Q: The target is the GTPase HflX from Bacillales, possibly just one domain: MSREQAILVGCQLAGVDDERFRYSMEELASLVATANGEVVAELTQKREAPHPATYIGKGKTEELAAIVKQLEPDVVIFNSELSPSQARNLTKMLGEVKVIDRTQLILDIFARRARSKEGKLQVELAQLEYMLPRLSGQGEALSRLGGGIGTRGPGETKLETDRRHIRRRIDDIKAELVRIAEHRGRYRERRQKTKRFKWRSSAIQTPANQRFSIG

The starting binder is a nanobody, numbered sequentially rather than by an antibody scheme: QVQLQESGGGLVQAGGSLRLSCTTSGLISRIYELSWFRQAPGEEREFVGAILWDLPVTDYADSVKGRFTISRDNAKNTFYLQMNSLKTEDTAVYYCAAAAAGGRKNLGPSLYWGQGTQVTVSS

Predicted starting complex, target first:
């Protein structure tokens, strides 16, 4: 399977020197590689502050749209948390391409490594709650919730592409997390009262992750 | 480079509680995930739990779920492992670890470890 192609976008704001900004963009590229993606272009701009509607300036957004049309990337990734309005506006202005920010990328990385059912549900919940206000108000951006970088969490499923289905899934996850917590509480309470432990396996498996295997 | 230092280990009776701390310093802006591991004598290091740096999203090993809680205090650059209902099998050296974004020279993520703190649970 070919790696997903990403365009990275960064805005160097007042107070951030060139070296710090360059390292931040390199860090974002590293996160893309961790998510098994390939960076095919980077677009940057210097600004005093983020543009409230588009994060980058409107002219730079048009330049980005042209690059997106030319390169046909799988995703455009912004090196900062986008506000809901910025994310919605950029999605509309960039057409059919998936738009995510740094937070969504980090959530995707965590989702791939979540080991427990509860952990997978928690990351899916975080992904959905972060994503929902950032989708268009008319549900059209929901059609982009397919697999891939930024949407790969343990709850990545055949979800329908409208806001009602996402809200229903959020409610279902919250209910399941409550149920899991209640079962754990009752189980621990019973073991405490008996003071007897049955034989238990002490084997605990850490999933393979090269970053945590240090000799 | 990121530095980590654990504290809070010690001796505790079974059923008791203990809170471990891990203070982060250095280039902490690169950190995106914090985790706890433990290693009992003669065993391999095992995962205990993890938390995202900027979001309250956690994951725990089955052996500690419901008993252990990870939290953080961003003002102090410190994260914690609250251990309740401790058992003798929780006896181990506990390590904190940080996953940090790599740079162009290191394409994969960088992993930093603390020195470890001993937790001993007596019956």
């Amino acid at each position: 399977m070919s790696r997903e192609q990403a365009i990275l976008v960064g805005c160097q704001l007042a107070g951030v020197d060139d070296e710090r900004f360059r390292y931040s963009m390199e860090e974002l590229a590293s996160l893309v590689a961790t998510a098994n993606g390939e960076v095919v272009a980077e677009l940057t701009q210097k600004r005093e502050a983020p543009h409230p509607a588009t994060y980058i300036g409107k002219g730079k957004t048009e330049e980005l749209a042209a690059i997106v049309k030319q390169l046909e990337p799988d995703v455009v990734i912004f090196n900062s948390e986008l506000s809901p309005s910025q994310a919605r506006n950029l999605t509309k202005m960039l057409g059919e391409v998936k738009v995510i920010d740094r937070t969504q990328l980090i959530l995707d990385i965590f989702a791939r490594r979540a080991r427990s059912k509860e952990g997978k549900l928690q990351v899916e919940l975080a992904q959905l709650e972060y994503m929902l206000p950032r989708l268009s108000g008319q549900g059209e951006a929901l059609s982009r919730l397919g697999g891939g970088i930024g949407t790969r969490g343990p709850g990545e499923t055949k979800l329908e592409t409208d806001r009602r289905h996402i809200r229903r899934r959020i409610d279902d996850i919250k209910a399941e997390l409550v149920r899991i917590a209640e079962h754990r509480g009752r189980y621990r309470e019973r073991r405490q009262k008996t003071k007897r432990f049955k034989w238990r396996s002490s084997a605990i498996q850490t999933p393979a992750n090269q970053r945590f295997s240090i000799g | 480079q990121v530095q980590l230092q654990e504290s809070g280990g010690g001796l505790v009776q079974a059923g008791g509680s203990l809170r471990l701390s891990c203070t982060t310093s250095g280039l902490i802006s690169r950190i995106y995930e914090l985790s706890w591991f433990r290693q009992a004598p003669g065993e391999e290091r095992e995962f205990v739990g993890a938390i995202l740096w900027d979001l309250p999203v956690t994951d725990y090993a089955d052996s500690v779920k419901g008993r252990f809680t990870i939290s953080r205090d961003n003002a102090k650059n410190t994260f914690y492992l609250q251990m309740n209902s401790l058992k003798t099998e929780d006896t181990a050296v506990y390590y904190c670890a940080a996953a940090a974004a790599g740079g162009r020279k290191n394409l994969g993520p960088s992993l930093y470890w603390g020195q470890g703190t001993q937790v001993t649970v007596s019956s």

Where does it sit?

A: Against two mostly helical stretches of the target, roughly Glu26 to Thr34 and Ile106 to Val123. All structures and binding effects here are computed, not measured. Each design is compared with its parent, the best so far.

Q: In the binder, Thr58 in CDR2 hydrogen-bonds to target Gln122, and Pro109 in CDR3 rests on target Thr34. How does T58A/P109E compare with the start?

A: It probably outperforms it by far, and becomes the parent. Ala58 keeps a backbone bond to Gln122. Glu109 adds one to Thr34 and a salt bridge to target Arg113, while binder Gly108 gains one to target Ser30. The new charge pair plausibly helps, though neither swap is tested alone.

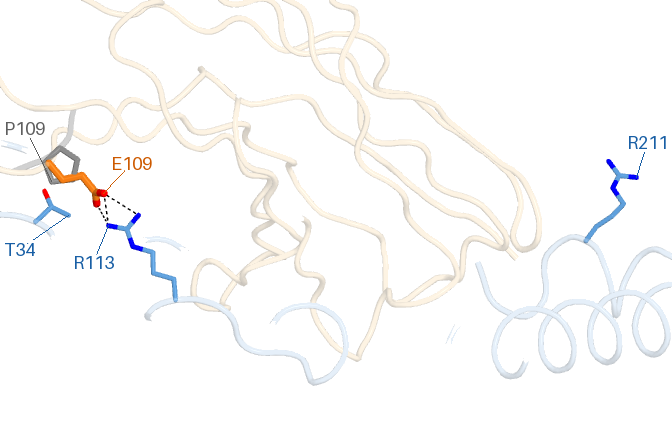
P109E near target Thr34, Arg113 and Arg211, with the old side chain gray, the new one orange and target residues blue. Throughout, dashed lines are the polar contacts of just the one model drawn; the text follows the consensus of the predictions, so the two can differ.

Q: Binder Arg30 in CDR1 lies against target Glu27, and Ala58 and Gly108 make those backbone bonds. Which way does R30L/A58T/G108P move binding?

A: Sharply downward, by prediction, with no reliable pose. Proline lacks an amide hydrogen and restricts the backbone, so it may disrupt the Ser30 bond.

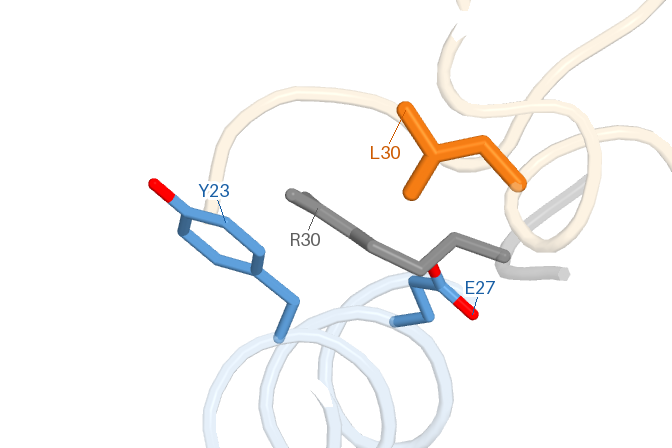
R30L beside target Tyr23 and Glu27.

Q: Binder Leu27 has no stable contact, and Gly102 bonds through its backbone to target Ser30. Should L27E/G102D improve things?

A: No, expect a decline. Asp102 keeps the bond and the new Glu27 grazes target Tyr23, but CDR3 loses packing on target Glu26, Ala29 and Ser30. Added acids may suit this already acidic helix poorly.

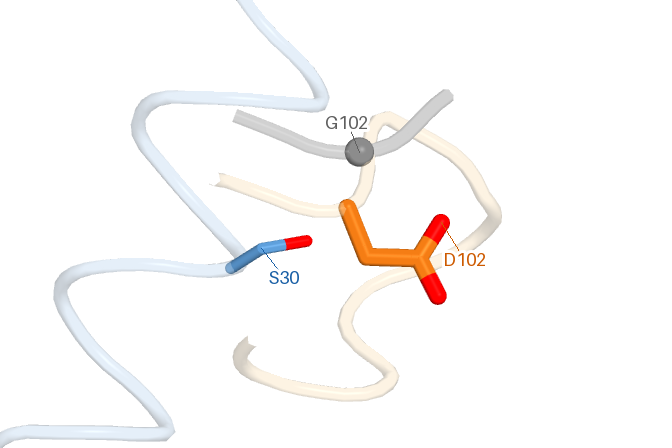
G102D beside target Ser30.

Q: Binder Glu33 touches target Phe110 and pairs with Arg113. How would you rate R30W/E33R/G108S, which also replaces the Glu27 and Ser30 partners?

A: Very harmful, most likely, and no dependable pose emerges. Reversing the charge facing Arg113 could turn attraction into repulsion.

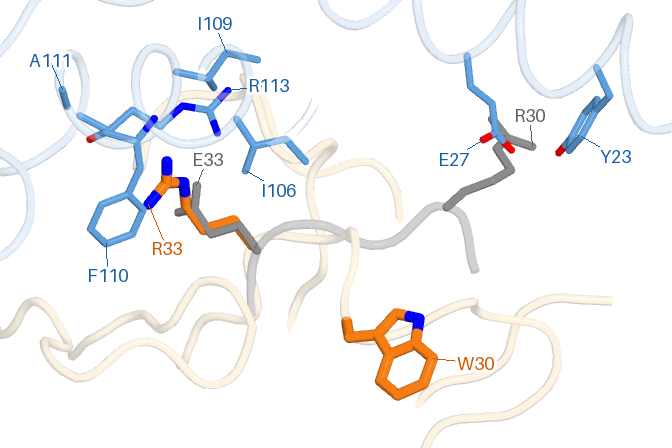
R30W/E33R laid onto the parent's pose, near target Glu27, Phe110 and Arg113.

Q: Binder Asp59 hydrogen-bonds to the target's Arg115–Ser116 loop, Gly108 to Ser30, and Glu109 pairs with Arg113. Would D59A/G108A/E109I bind better or worse?

A: Much worse, the model predicts, and it cannot place the binder confidently. Removing both carboxylates probably costs two polar anchors at once.

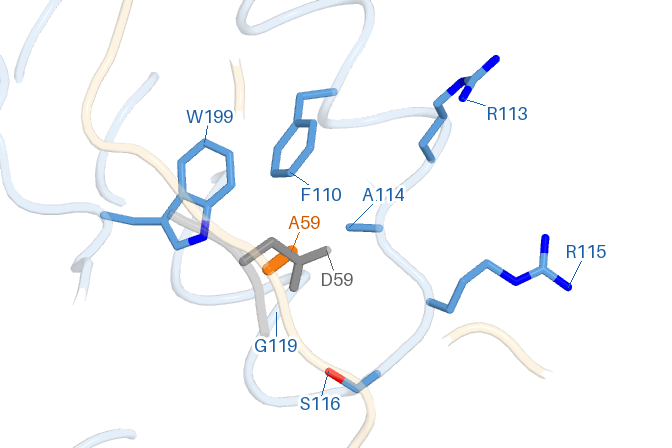
D59A near target Phe110, Arg115 and Ser116.

Q: Would A58I/G108Y, at the backbone contacts with target Gln122 and Ser30, help or hurt?

A: It is predicted to hurt badly. Ile58 keeps its bond, but Tyr108 trades its Ser30 bond for packing on target Ala33, and binder Leu107 loses its packing. The ring may hold CDR3 away from the helix.

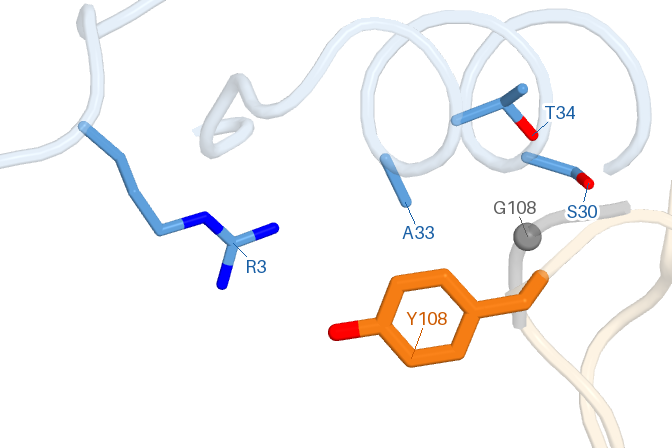
G108Y near target Ser30, Ala33 and Thr34, with the old binder laid onto the new pose.

Q: Binder Leu52 nestles against target Ile106 and Phe110, and Arg104 touches Glu26. How does L52Y/R104Q compare?

A: It probably falls far short of the parent, with no trustworthy pose. Tyrosine may crowd the hydrophobic patch, and glutamine gives up a charge that suits Glu26.

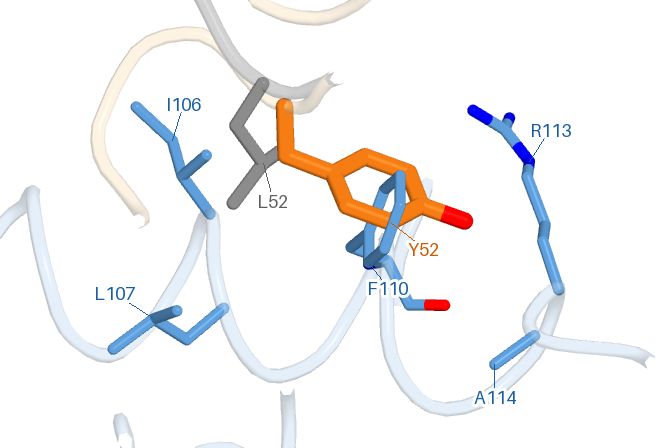
L52Y laid onto the parent's pose, near target Ile106, Leu107 and Phe110.

Q: Binder Trp53 has no lasting contact, while Ala99 and Asn106 only brush target Arg113 and Ser30. Which direction for W53R/A99K/N106R?

A: Upward: predicted binding improves, and this becomes the parent. Binder Leu55 now reaches target Thr103. Yet neither new arginine finds a steady partner, Lys99 sits near the like-charged Arg113, and Glu33 loses its salt bridge. The contacts don't explain the gain.

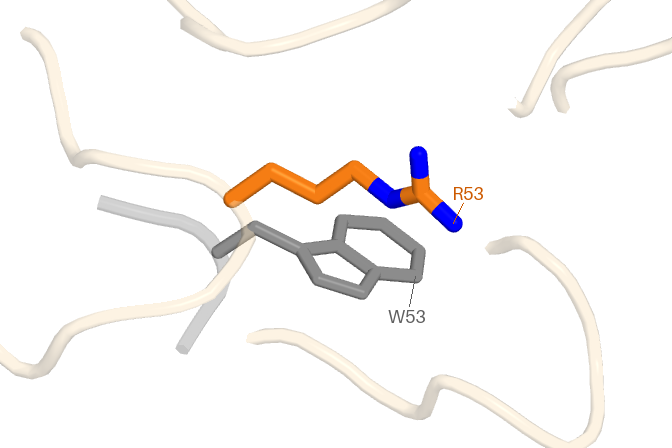
W53R, with no target residue close enough to draw.

Q: Binder Asp54 skims target Phe212 and Ile214, and Ala101 sits on Glu27 and Leu31. Should we expect improvement from D54T/A101R?

A: No, expect a steep decline. The binder docks differently, with Thr54 on Glu27 and Arg101 pairing with Glu26 and bonding to Ser30. Arginine may not fit where alanine did, and new contacts need not mean a better interface.

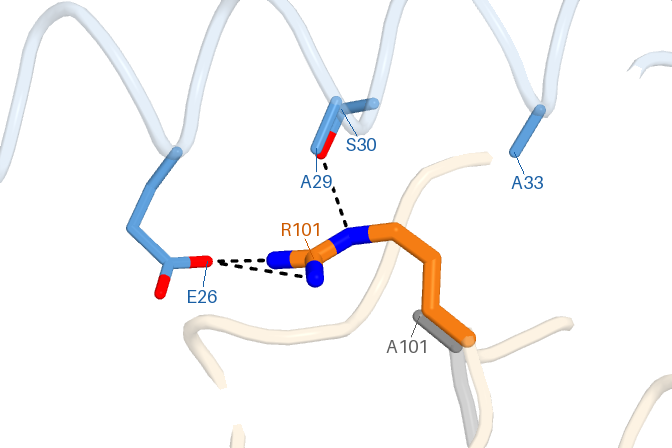
A101R near target Glu26, Ala29, Ser30 and Ala33, with the old binder laid onto the new pose.

Q: Binder Leu52 covers target Ile106 and Phe110, and binder Leu107 touches Ser30. Your rating for L52Y/L107R?

A: Most likely very harmful, with the pose left uncertain. Tyr52 is a suspect again, though either swap could be responsible.

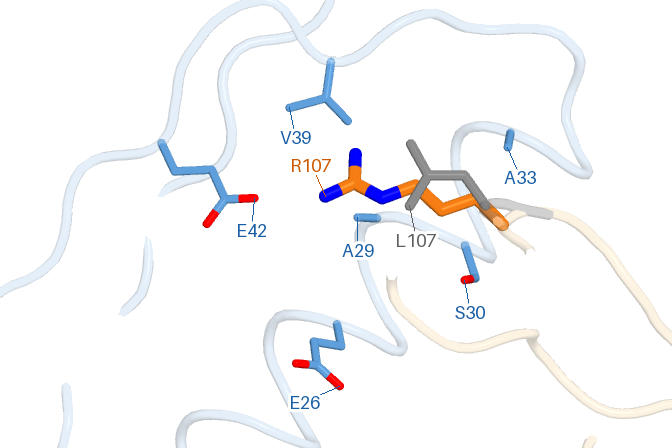
L107R near target Glu26, Ala29, Ser30 and Ala33.

Q: Binder Asp54 lightly touches target Phe212 and Ile214, Arg104 pairs with Glu26, and Glu109 with Arg113. Is D54V/R104N/E109D better or worse?

A: Far worse in the prediction, which settles on no pose. Asparagine cannot form a salt bridge, and aspartate may be too short to reach Arg113.

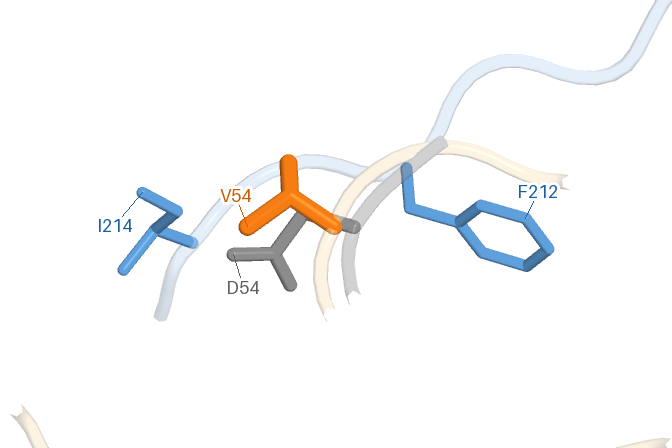
D54V laid onto the parent's pose, beside target Phe212 and Ile214.

Q: Binder Arg30 now pairs with target Glu26 and touches Glu27, while Leu52 sits on its hydrophobic patch. Does R30P/L52Y help or hurt?

A: It is expected to hurt greatly. Pro30 hardly reaches Glu27, Tyr52 keeps Phe110 but loses Ile106, and binder Glu33 and Val57 slip off Phe110. The ring seems to displace its neighbours, though the lost salt bridge may matter too.

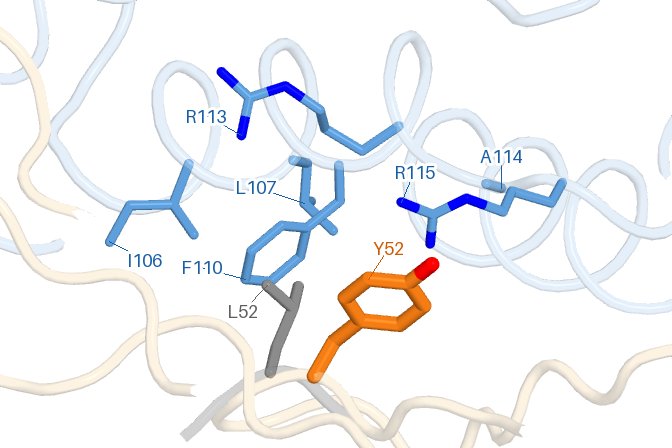
L52Y near target Ile106, Leu107 and Phe110.

Q: Binder Ala58 bonds to target Gln122, and Asp59 to the Arg115–Ser116 loop. How does A58Q/D59S fare?

A: It probably underperforms the parent by a wide margin. Gln58 makes only glancing contact, and Ser59 keeps just its packing on Phe110. Serine seems unable to replace a carboxylate that accepts several hydrogen bonds.

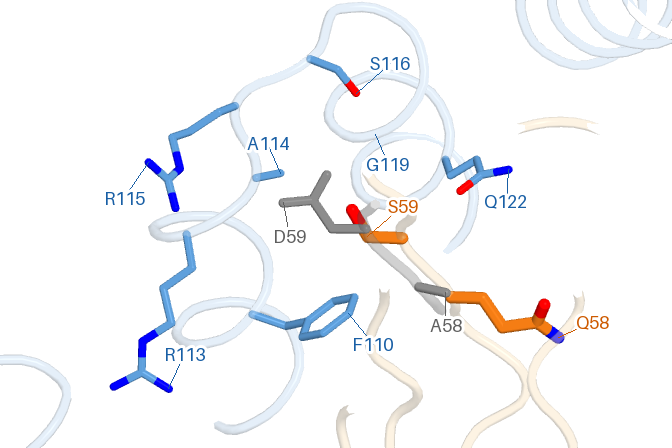
A58Q/D59S near target Phe110, Arg115, Ser116 and Gln122.

Q: Binder Leu107 rests on target Ser30, and Leu111 has no regular partner. Which way does L107R/L111E go?

A: Predicted binding goes up, making this the parent. Arg107 lies across Ala29 and Ser30, binder Glu33 regains its bridge to Arg113, and binder Ala50 meets Phe110. Glu111 finds no steady contact. Arginine's long stem may pack well here, and its earlier failure may reflect the accompanying Tyr52.

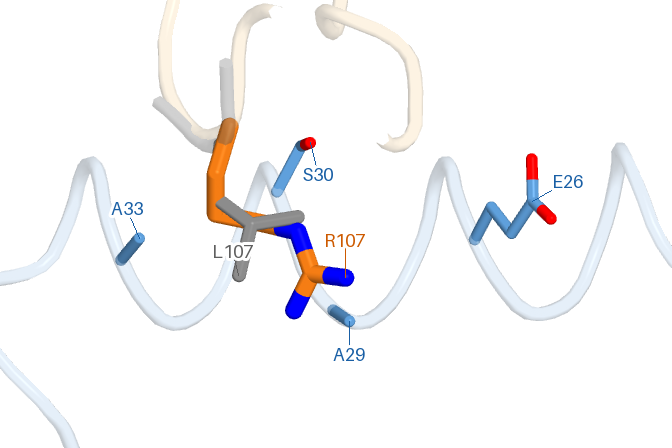
L107R beside target Glu26, Ala29, Ser30 and Ala33.

Q: Binder Lys99 touches target Arg113, and Arg107 spans Ala29 and Ser30. Should K99P/R107H be an improvement?

A: No, expect a large drop. Pro99 still touches Arg113, but His107 moves to Thr34, and binder Gly102 and Glu109 lose their backbone bonds. CDR3 appears to be reshaped, which may outweigh removing a repulsive charge.

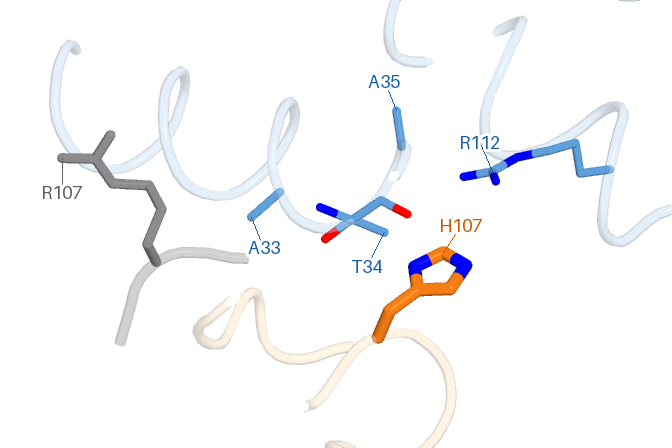
R107H near target Ala33 and Thr34, with the old binder laid onto the new pose.

Q: Binder Gly102, Arg107 and Gly108 all meet target Ser30. How does G102S/R107M/G108A rate?

A: Strongly harmful, most likely. Ser102 and Met107 make backbone bonds to Ser30, but Ala108 loses its own and the packing on Ala29 goes. Even a methyl at 108 may be too much, although that swap is never isolated.

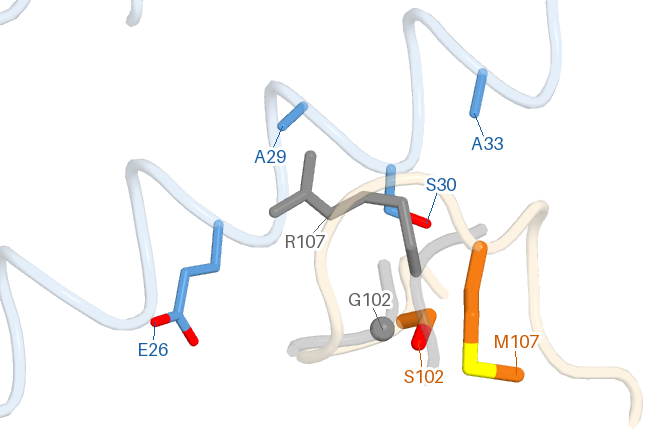
G102S/R107M near target Glu26, Ala29, Ser30 and Ala33.

Q: Binder Leu52 contacts target Ile106 and Phe110, Ala58 contacts Gln122, and Arg104 pairs with Glu26. Better or worse with L52D/A58L/R104T?

A: Predicted to be much worse, without a credible pose. Burying a charge against hydrophobic residues is probably costly, as is losing the Glu26 pairing.

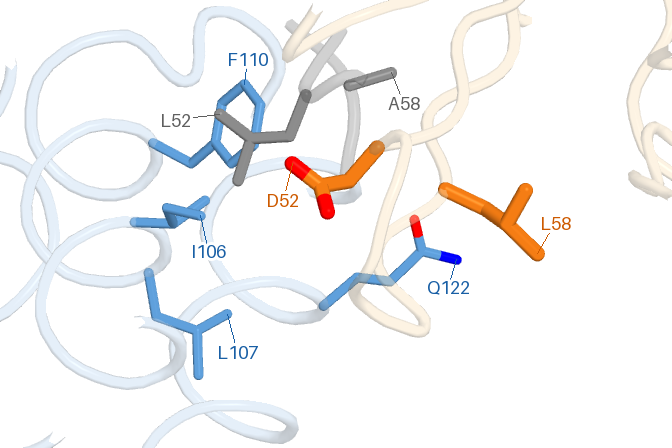
L52D/A58L near target Ile106, Leu107, Phe110 and Gln122.

Q: Which design comes out best overall?

A: The one carrying W53R/T58A/A99K/N106R/L107R/P109E/L111E, predicted to bind far better than the start, with a confidently modelled interface: QVQLQESGGGLVQAGGSLRLSCTTSGLISRIYELSWFRQAPGEEREFVGAILRDLPVADYADSVKGRFTISRDNAKNTFYLQMNSLKTEDTAVYYCAAKAAGGRKRRGESEYWGQGTQVTVSS

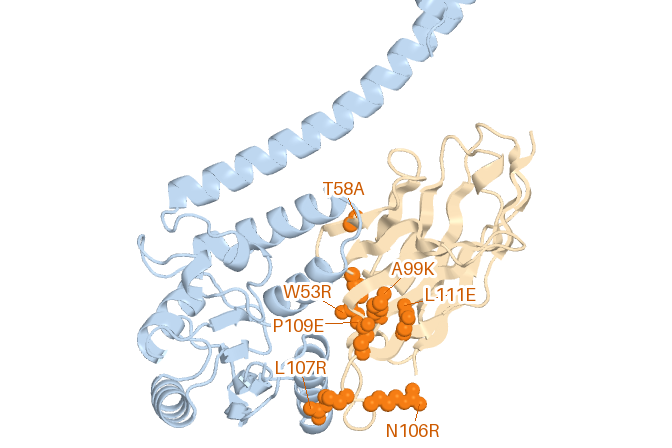
The final complex, with the target pale blue, the binder pale orange and changed side chains as orange spheres.

Q: What does this target want from a binder?

A: The predictions favor compact hydrophobic side chains, such as binder Leu52, Leu55 and Val57, on the patch around target Ile106, Leu107 and Phe110. They favor acids at binder 33 and 109 facing Arg113, and aspartate at 59 for the Arg115–Ser116 loop. Arginines at binder 30 and 104 suit target Glu27 and Glu26, and one at 107 can lie along Ala29 and Ser30. Small residues keep the fit close: alanine at binder 58 and 101, and glycine at 102 and 108.

They argue against tyrosine or aspartate at 52, any side chain at 108, and removing those charged anchors. Since swaps always come in groups, each single preference remains an inference.